The target is a DUF6966 domain-containing protein from Candidatus Berkiella cookevillensis.

Target sequence: MCKRRKVTQSEEMIKIIKEIMILIEYDYIGKENRYYKYFEIVLERLNKPHDLKKMVKELRGLFGGMGTFNDFLLHKDLVTLLIEENDRLEEQKENLFSLCEEILGSDFK

Starting nanobody, numbered sequentially along the chain: QVQLVESGGGLVQAEGSLRLSCLVSGDTSNWKSMGWYRQAPGKQREFVARISSTGSTRYADSVRGRFTISKDNSKKTLYLQMGSLQPEDTAVYYCRLFQNGLYWGQGTQVTVSS

Modelled complex:
């Protein structure tokens, strides 16, 4: 008889990444967006045996300055921001960062 | 580089009000969201309220309608107006900022007596 089990850090990351990918689909580039494709690869790796800490070290680049995922914003077209969807995306970026910090501690920064 | 300093905590009777302040210093030109979290003794830190750079707000269900988050950009200060306070609101309240990482204040104690 299985005990009730707690959600693992990998499972939590999968949930956050799936939500991010859904939000990226709102962007006018949609699934052709480089971050959508990047997260597809990360998601595939998370669904196989993996070294979670090694994967999280690779994610550091998402949270840099200009030109990283951290400054990526969703647009309806070339000039029009998606306000509500970007608020949701920023929340998920924050959740992803927080989980990565939990996994690696000070090494994530 | 980014520093957050909370103030305004204290002892208040049930049904009372308090306003917390969080003074933000350092380079926050790219901030994404700011918020308030709280931690009661022996409990995990929990979300209270968030405001995004576009002005959108979110609240935990337990405080919705009683607490209001706001920001004064000219004073670089985040506020939490807390009304109808109950003993269950007793906690250390922390200011948090997200931009390229998470930054936390040291916290301010709020104690609600019955």

All structures and outcomes here are computed predictions rather than measurements.

With R96K, the first trial, the binder may well bind the target less avidly, the prediction suggests. Arg96, in the binder's CDR3 loop, lies against target Glu94 and forms a salt bridge with it. Lysine keeps the positive charge, so charge alone seems insufficient in this setting, but the variant cannot be placed reliably enough to say why. The starting nanobody remains the working design.

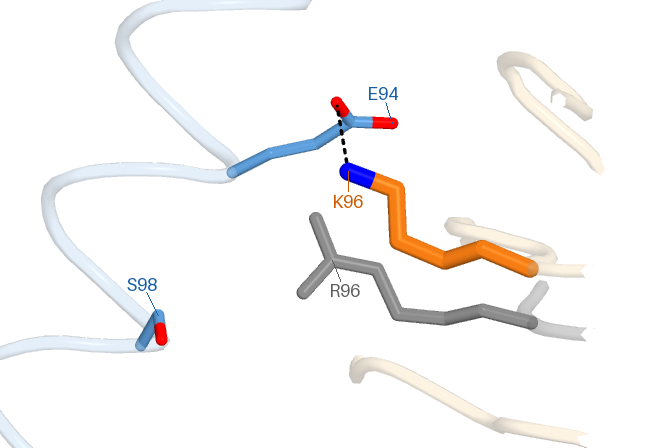
R96K is shown with the old side chain in gray, the new one in orange, and target Glu94 and Ser98 in blue. Throughout, dashed lines are the polar contacts of just the one model drawn; the text counts only contacts that most of the models share.

The K32E+R50K+S56Y variant comes next, and its predicted binding is far weaker than the working design's. Binder Lys32 in CDR1 touches target Asn70 and Glu90. In CDR2, Arg50 pairs with target Glu91 and Glu94, and Ser56 hydrogen-bonds to target Asp87. Adding an acid opposite this acidic surface could cause repulsion, though no swap can be blamed individually.

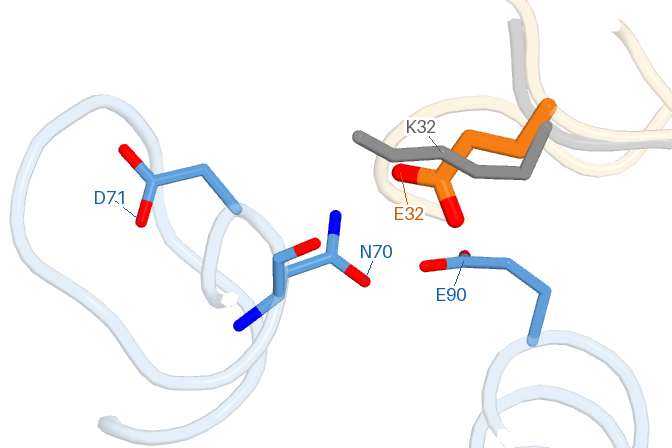
K32E is overlaid on the earlier pose, near target Asn70, Asp71 and Glu90.

K32R+L102P weakens predicted binding. Arginine preserves the charge near target Glu90, while proline replaces a CDR3 leucine resting against target Phe97 and Ser98. Proline might sacrifice that packing or distort the loop, but no dependable complex emerges, and either swap could be responsible.

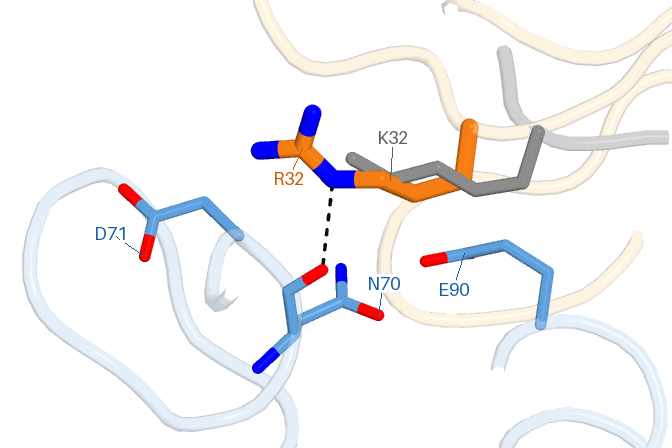
K32R appears with target Asn70, Asp71 and Glu90.

With F98W, the binder is expected to bind more avidly. Phe98 in CDR3 sits against the target's helical residues Lys93, Glu94 and Phe97. Tryptophan keeps those contacts, reaches target Phe63 and hydrogen-bonds to target Glu90. Its larger ring and NH donor probably suit this partly aromatic, partly charged site. Elsewhere, binder Thr54 settles against target Asp87, and a hydrogen bond to target Asn70 passes from the backbone of binder Gln99 to its neighbour Asn100. This becomes the working design.

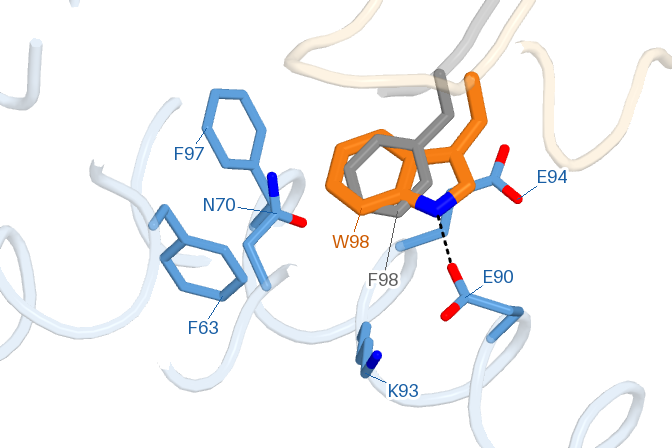
F98W is shown among target Phe63, Asn70, Glu90, Lys93, Glu94 and Phe97.

For S52Y+W98V, modelled binding is far weaker than the working design's. Valine lacks the reach and hydrogen-bond donor of binder Trp98, while tyrosine adds bulk in CDR2, where Ser52 only grazes target Asp87. Lost packing, crowding or both could explain the drop.

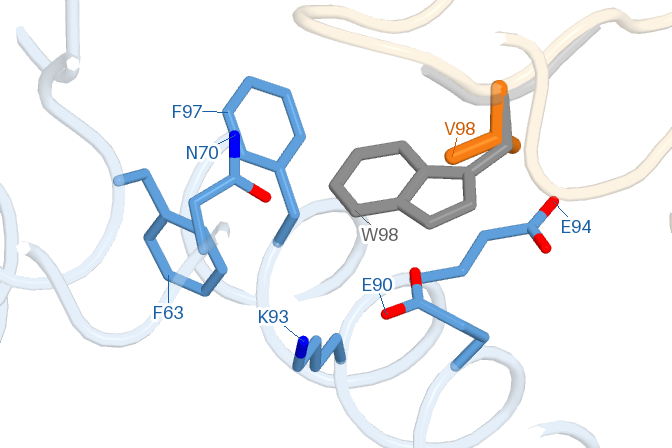
W98V is overlaid on the earlier pose, with target residues including Phe63, Glu90 and Phe97.

R50K+T54S+L102I improves predicted binding. Binder Lys50 keeps the salt bridge to target Glu94 but gives up packing against Glu91. Binder Ser54 likewise keeps the hydrogen bond to target Asp87 without threonine's packing, and Ile102 meets target Glu94, Phe97 and Ser98 as leucine does. Binder Trp98 gains a hydrogen bond to the backbone of target Glu90, the bond to target Asn70 returns to binder Gln99, and binder Arg58 stops leaning on target Glu91. These conservative swaps may together let CDR3 seat better, and all three enter the working design.

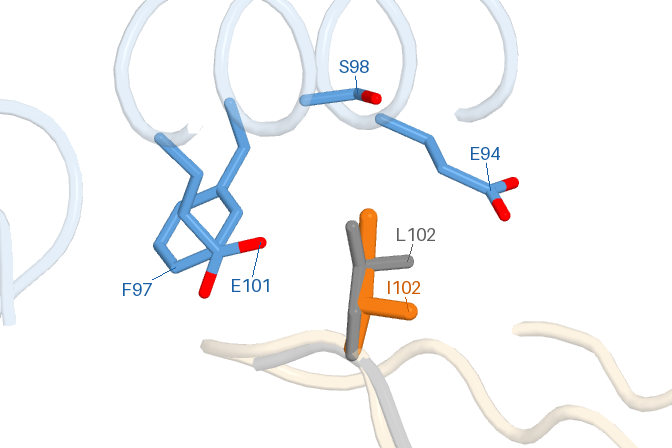
L102I appears beside target Glu94, Phe97, Ser98 and Glu101.

With K32E+S33R+N100F, the binder is predicted to bind far less avidly. Binder Lys32 now hydrogen-bonds to target Asn70 and forms a salt bridge with Glu90, despite the target's like-charged Lys93 nearby. Glutamate cannot keep that bridge. Binder Ser33 and Asn100 make only glancing contact, but their bulkier replacements could also contribute.

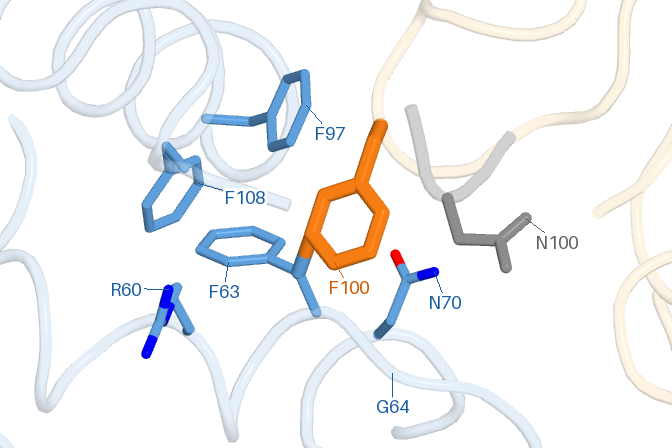
N100F is shown with target residues including Phe63, Asn70 and Phe97.

The next trial assesses S54G, whose computed binding falls far below the working design's. Glycine removes the CDR2 hydroxyl that can hydrogen-bond to target Asp87, and it frees the backbone. Either effect might explain why the variant finds no convincing placement.

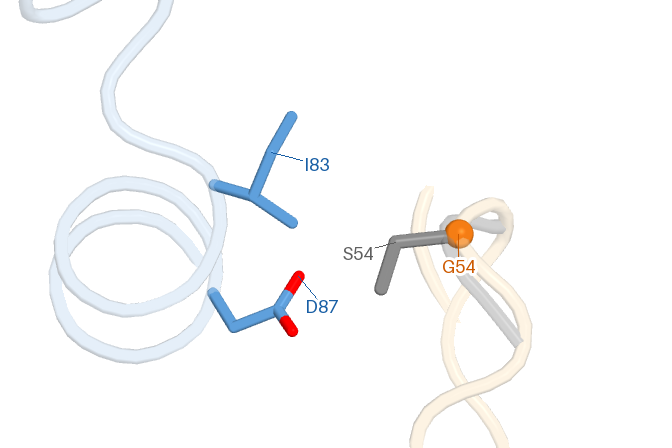
S54G is overlaid on the earlier pose, beside target Ile83 and Asp87.

K50H+W98K greatly weakens predicted binding. Histidine, usually neutral, is a poor substitute in the salt bridge from binder Lys50 to target Glu94. Lysine at binder position 98 offers no ring to lay against target Phe63 and Phe97. Both losses plausibly matter.

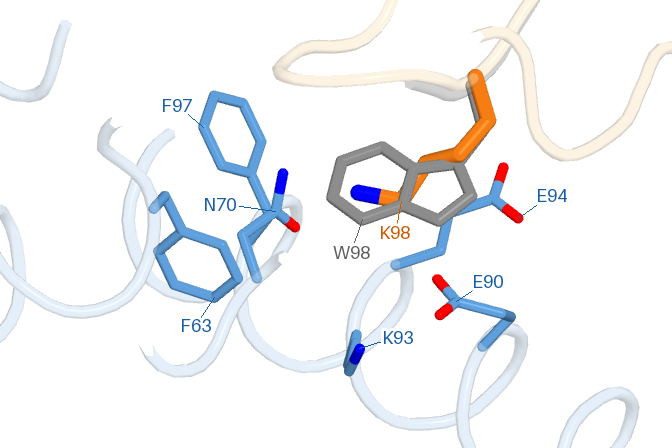
W98K is overlaid on the earlier pose, with target residues including Phe63, Lys93 and Phe97.

With W98F, the binder is expected to bind far less avidly. Phenylalanine stays aromatic but cannot donate tryptophan's hydrogen bonds to target Glu90, and may fall short of Phe63. The starting nanobody docks with phenylalanine here while this variant has no reliable fit, suggesting that the working design has come to depend on tryptophan.

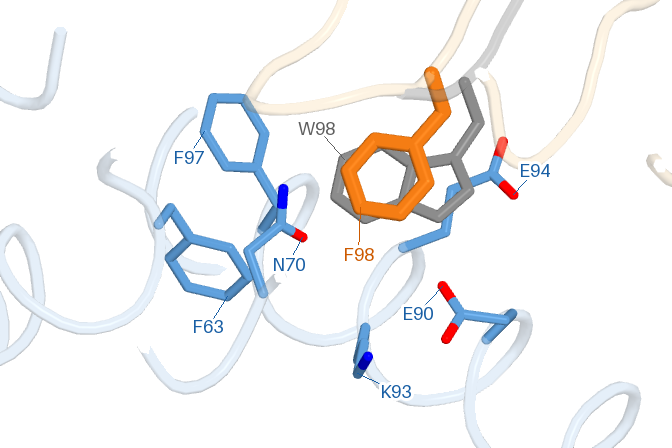
W98F appears among target Phe63, Asn70, Glu90, Lys93, Glu94 and Phe97.

For S33N+S52R, predicted binding is much weaker than the working design's. Binder Ser33 just brushes target Glu94, while Ser52 hydrogen-bonds to target Asp87. Arginine's charge should suit an aspartate, so the trouble may be a lack of room for one or both larger side chains.

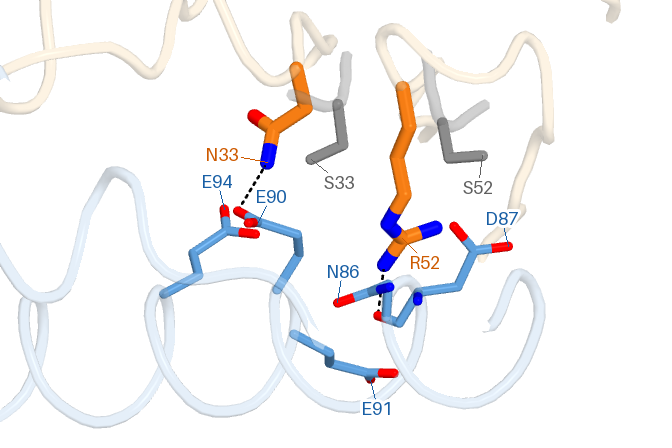
S33N+S52R is shown with target Asn86, Asp87, Glu90, Glu91 and Glu94.

K32R+R96A+G101N sharply weakens modelled binding. Alanine removes binder Arg96's salt bridge to target Glu94. Arginine may not reproduce binder Lys32's bonds to target Asn70 and Glu90, and asparagine adds a side chain where binder Gly101 skims target Phe97. Their effects cannot be separated.

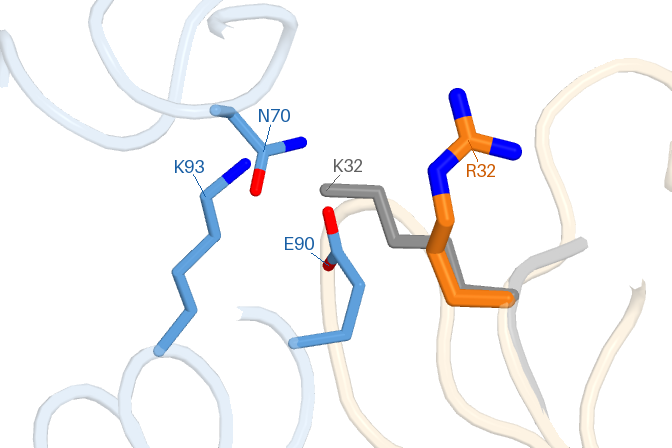
K32R is overlaid on the earlier pose, near target Asn70, Glu90 and Lys93.

With S33M+R96A, the binder is predicted to hold the target far less tightly. Both positions face target Glu94. Losing the positive charge at binder position 96 is again a reasonable suspect, although methionine could also crowd the space around the small Ser33 it replaces.

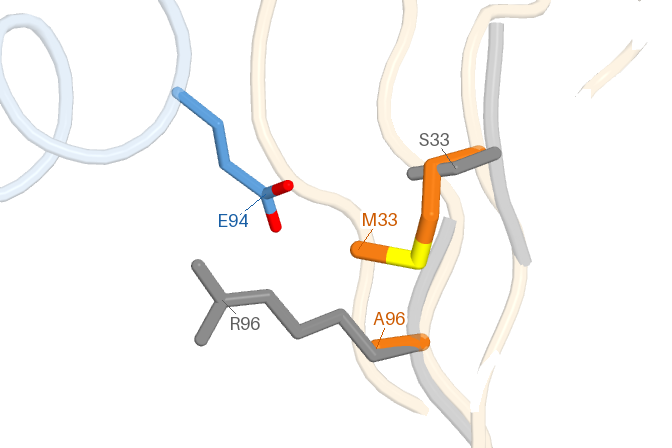
S33M+R96A is overlaid on the earlier pose, beside target Glu94.

S52N is assessed next, and its computed binding is far weaker than the working design's. Binder Ser52 hydrogen-bonds to target Asp87, whereas asparagine finds no consistent partner. The binder shifts, and its Lys50 loses the salt bridge to target Glu94. Even a modest enlargement here appears to disturb the wider interface.

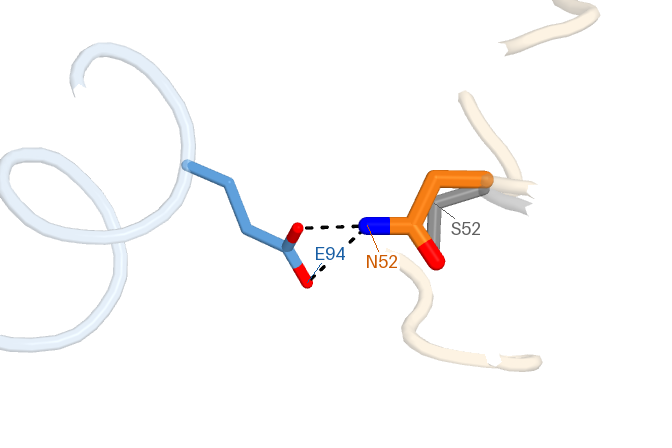
S52N is shown with target Glu94, the old binder overlaid on the new pose.

Q99D greatly weakens predicted binding. Binder Gln99 bonds to target Asn70 through its backbone, but aspartate holds no lasting contact. As the binder moves, its Arg96 loses packing against target Glu94, and its Trp98 loses the bond to the backbone of target Glu90. Extra negative charge may be unwelcome near this acidic surface.

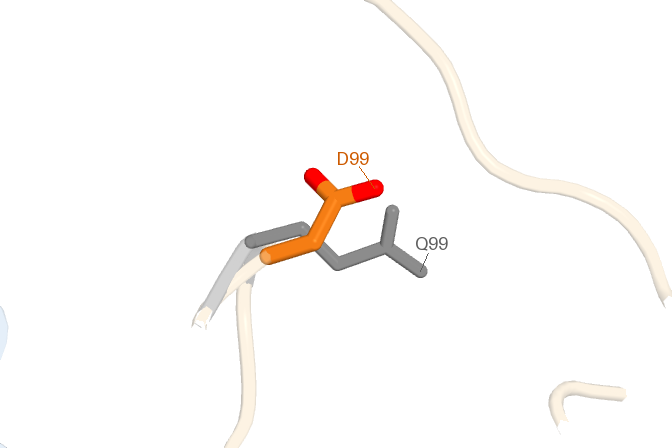
Q99D is shown with no target residue close enough to draw.

With S52D, the binder is expected to bind much less avidly. The swap replaces a hydrogen-bond donor to target Asp87 with another negative charge. Repulsion is a likely cause, perhaps alongside size, since neutral asparagine also fares badly.

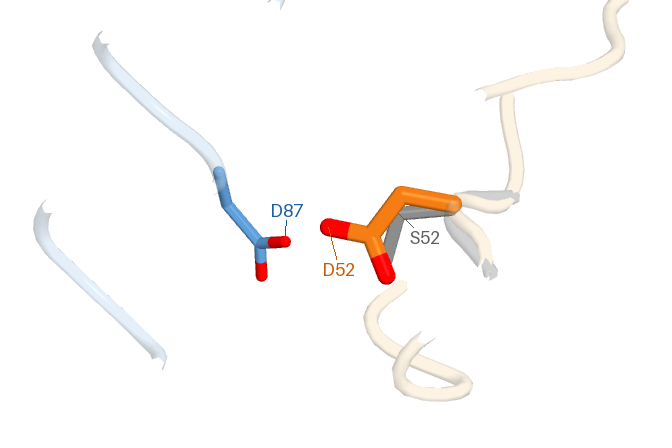
S52D is overlaid on the earlier pose, beside target Asp87.

For R96K+Q99M, predicted binding is stronger than the working design's. Binder Lys96 keeps the salt bridge to target Glu94 without arginine's packing, and Met99 keeps the backbone hydrogen bond to target Asn70. These contacts do not explain the gain. R96K alone is unfavorable in the starting nanobody, so methionine or the intervening swaps may make the difference. Both swaps join the working design.

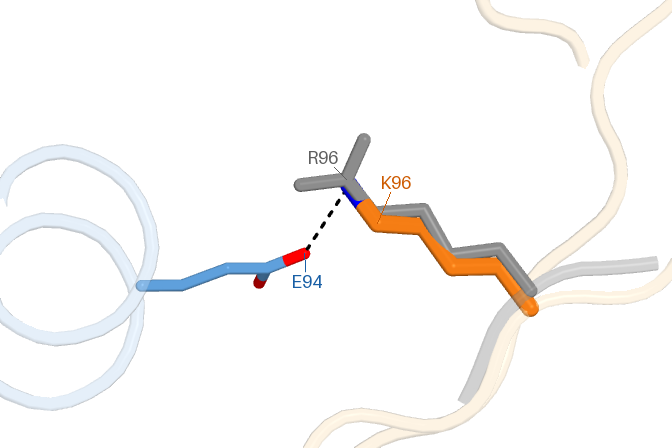
R96K appears beside target Glu94.

R58Y+K96Q greatly weakens predicted binding. Binder Arg58 in CDR2 and Lys96 in CDR3 form salt bridges with target Glu91 and Glu94, respectively. Both replacements are neutral, so lost charge pairing probably underlies the drop, though neither swap is tested alone.

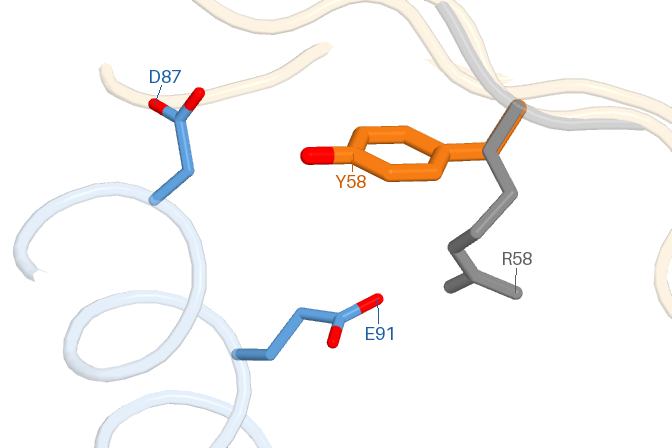
R58Y is overlaid on the earlier pose, near target Asp87 and Glu91.

The best design overall carries R50K+T54S+R96K+F98W+Q99M+L102I. Its interface is modelled with confidence, and it is predicted to bind far better than the starting nanobody.

Final sequence: QVQLVESGGGLVQAEGSLRLSCLVSGDTSNWKSMGWYRQAPGKQREFVAKISSSGSTRYADSVRGRFTISKDNSKKTLYLQMGSLQPEDTAVYYCKLWMNGIYWGQGTQVTVSS

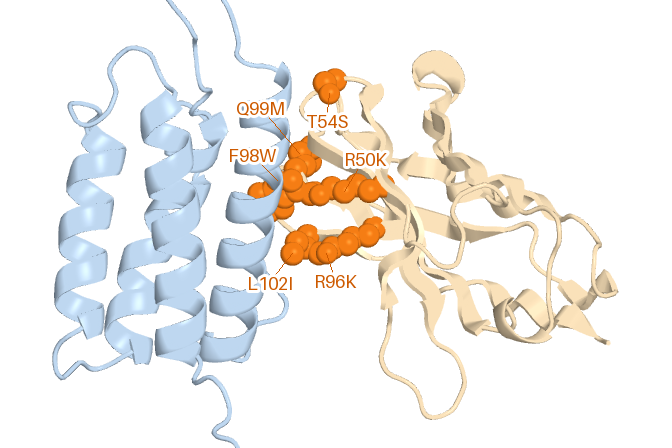
The final complex shows the target in pale blue and the binder in pale orange, with side chains changed from the start as orange spheres.

The predictions favor a binder that meets this target's acidic, helical surface with positive charges: Lys32 for target Glu90, Lys50 for Glu91 and Glu94, Arg58 for Glu91, and Lys96 for Glu94. Around target Asp87, they favor small hydroxyl side chains at binder positions 52, 54 and 56. The clearest preference is for tryptophan at binder position 98, which reaches target Phe63 and Phe97 while hydrogen-bonding to Glu90. Nearby, the favored binder has hydrophobic Ile102 against target Phe97 and uncharged Met99 bonding through its backbone to target Asn70.

The predictions argue against adding acids at this interface, neutralizing the binder's salt bridges, enlarging its Ser52, stripping the hydroxyl from position 54 or shrinking Trp98. Exchanges between lysine and arginine appear to depend on the surrounding sequence and need checking in each design.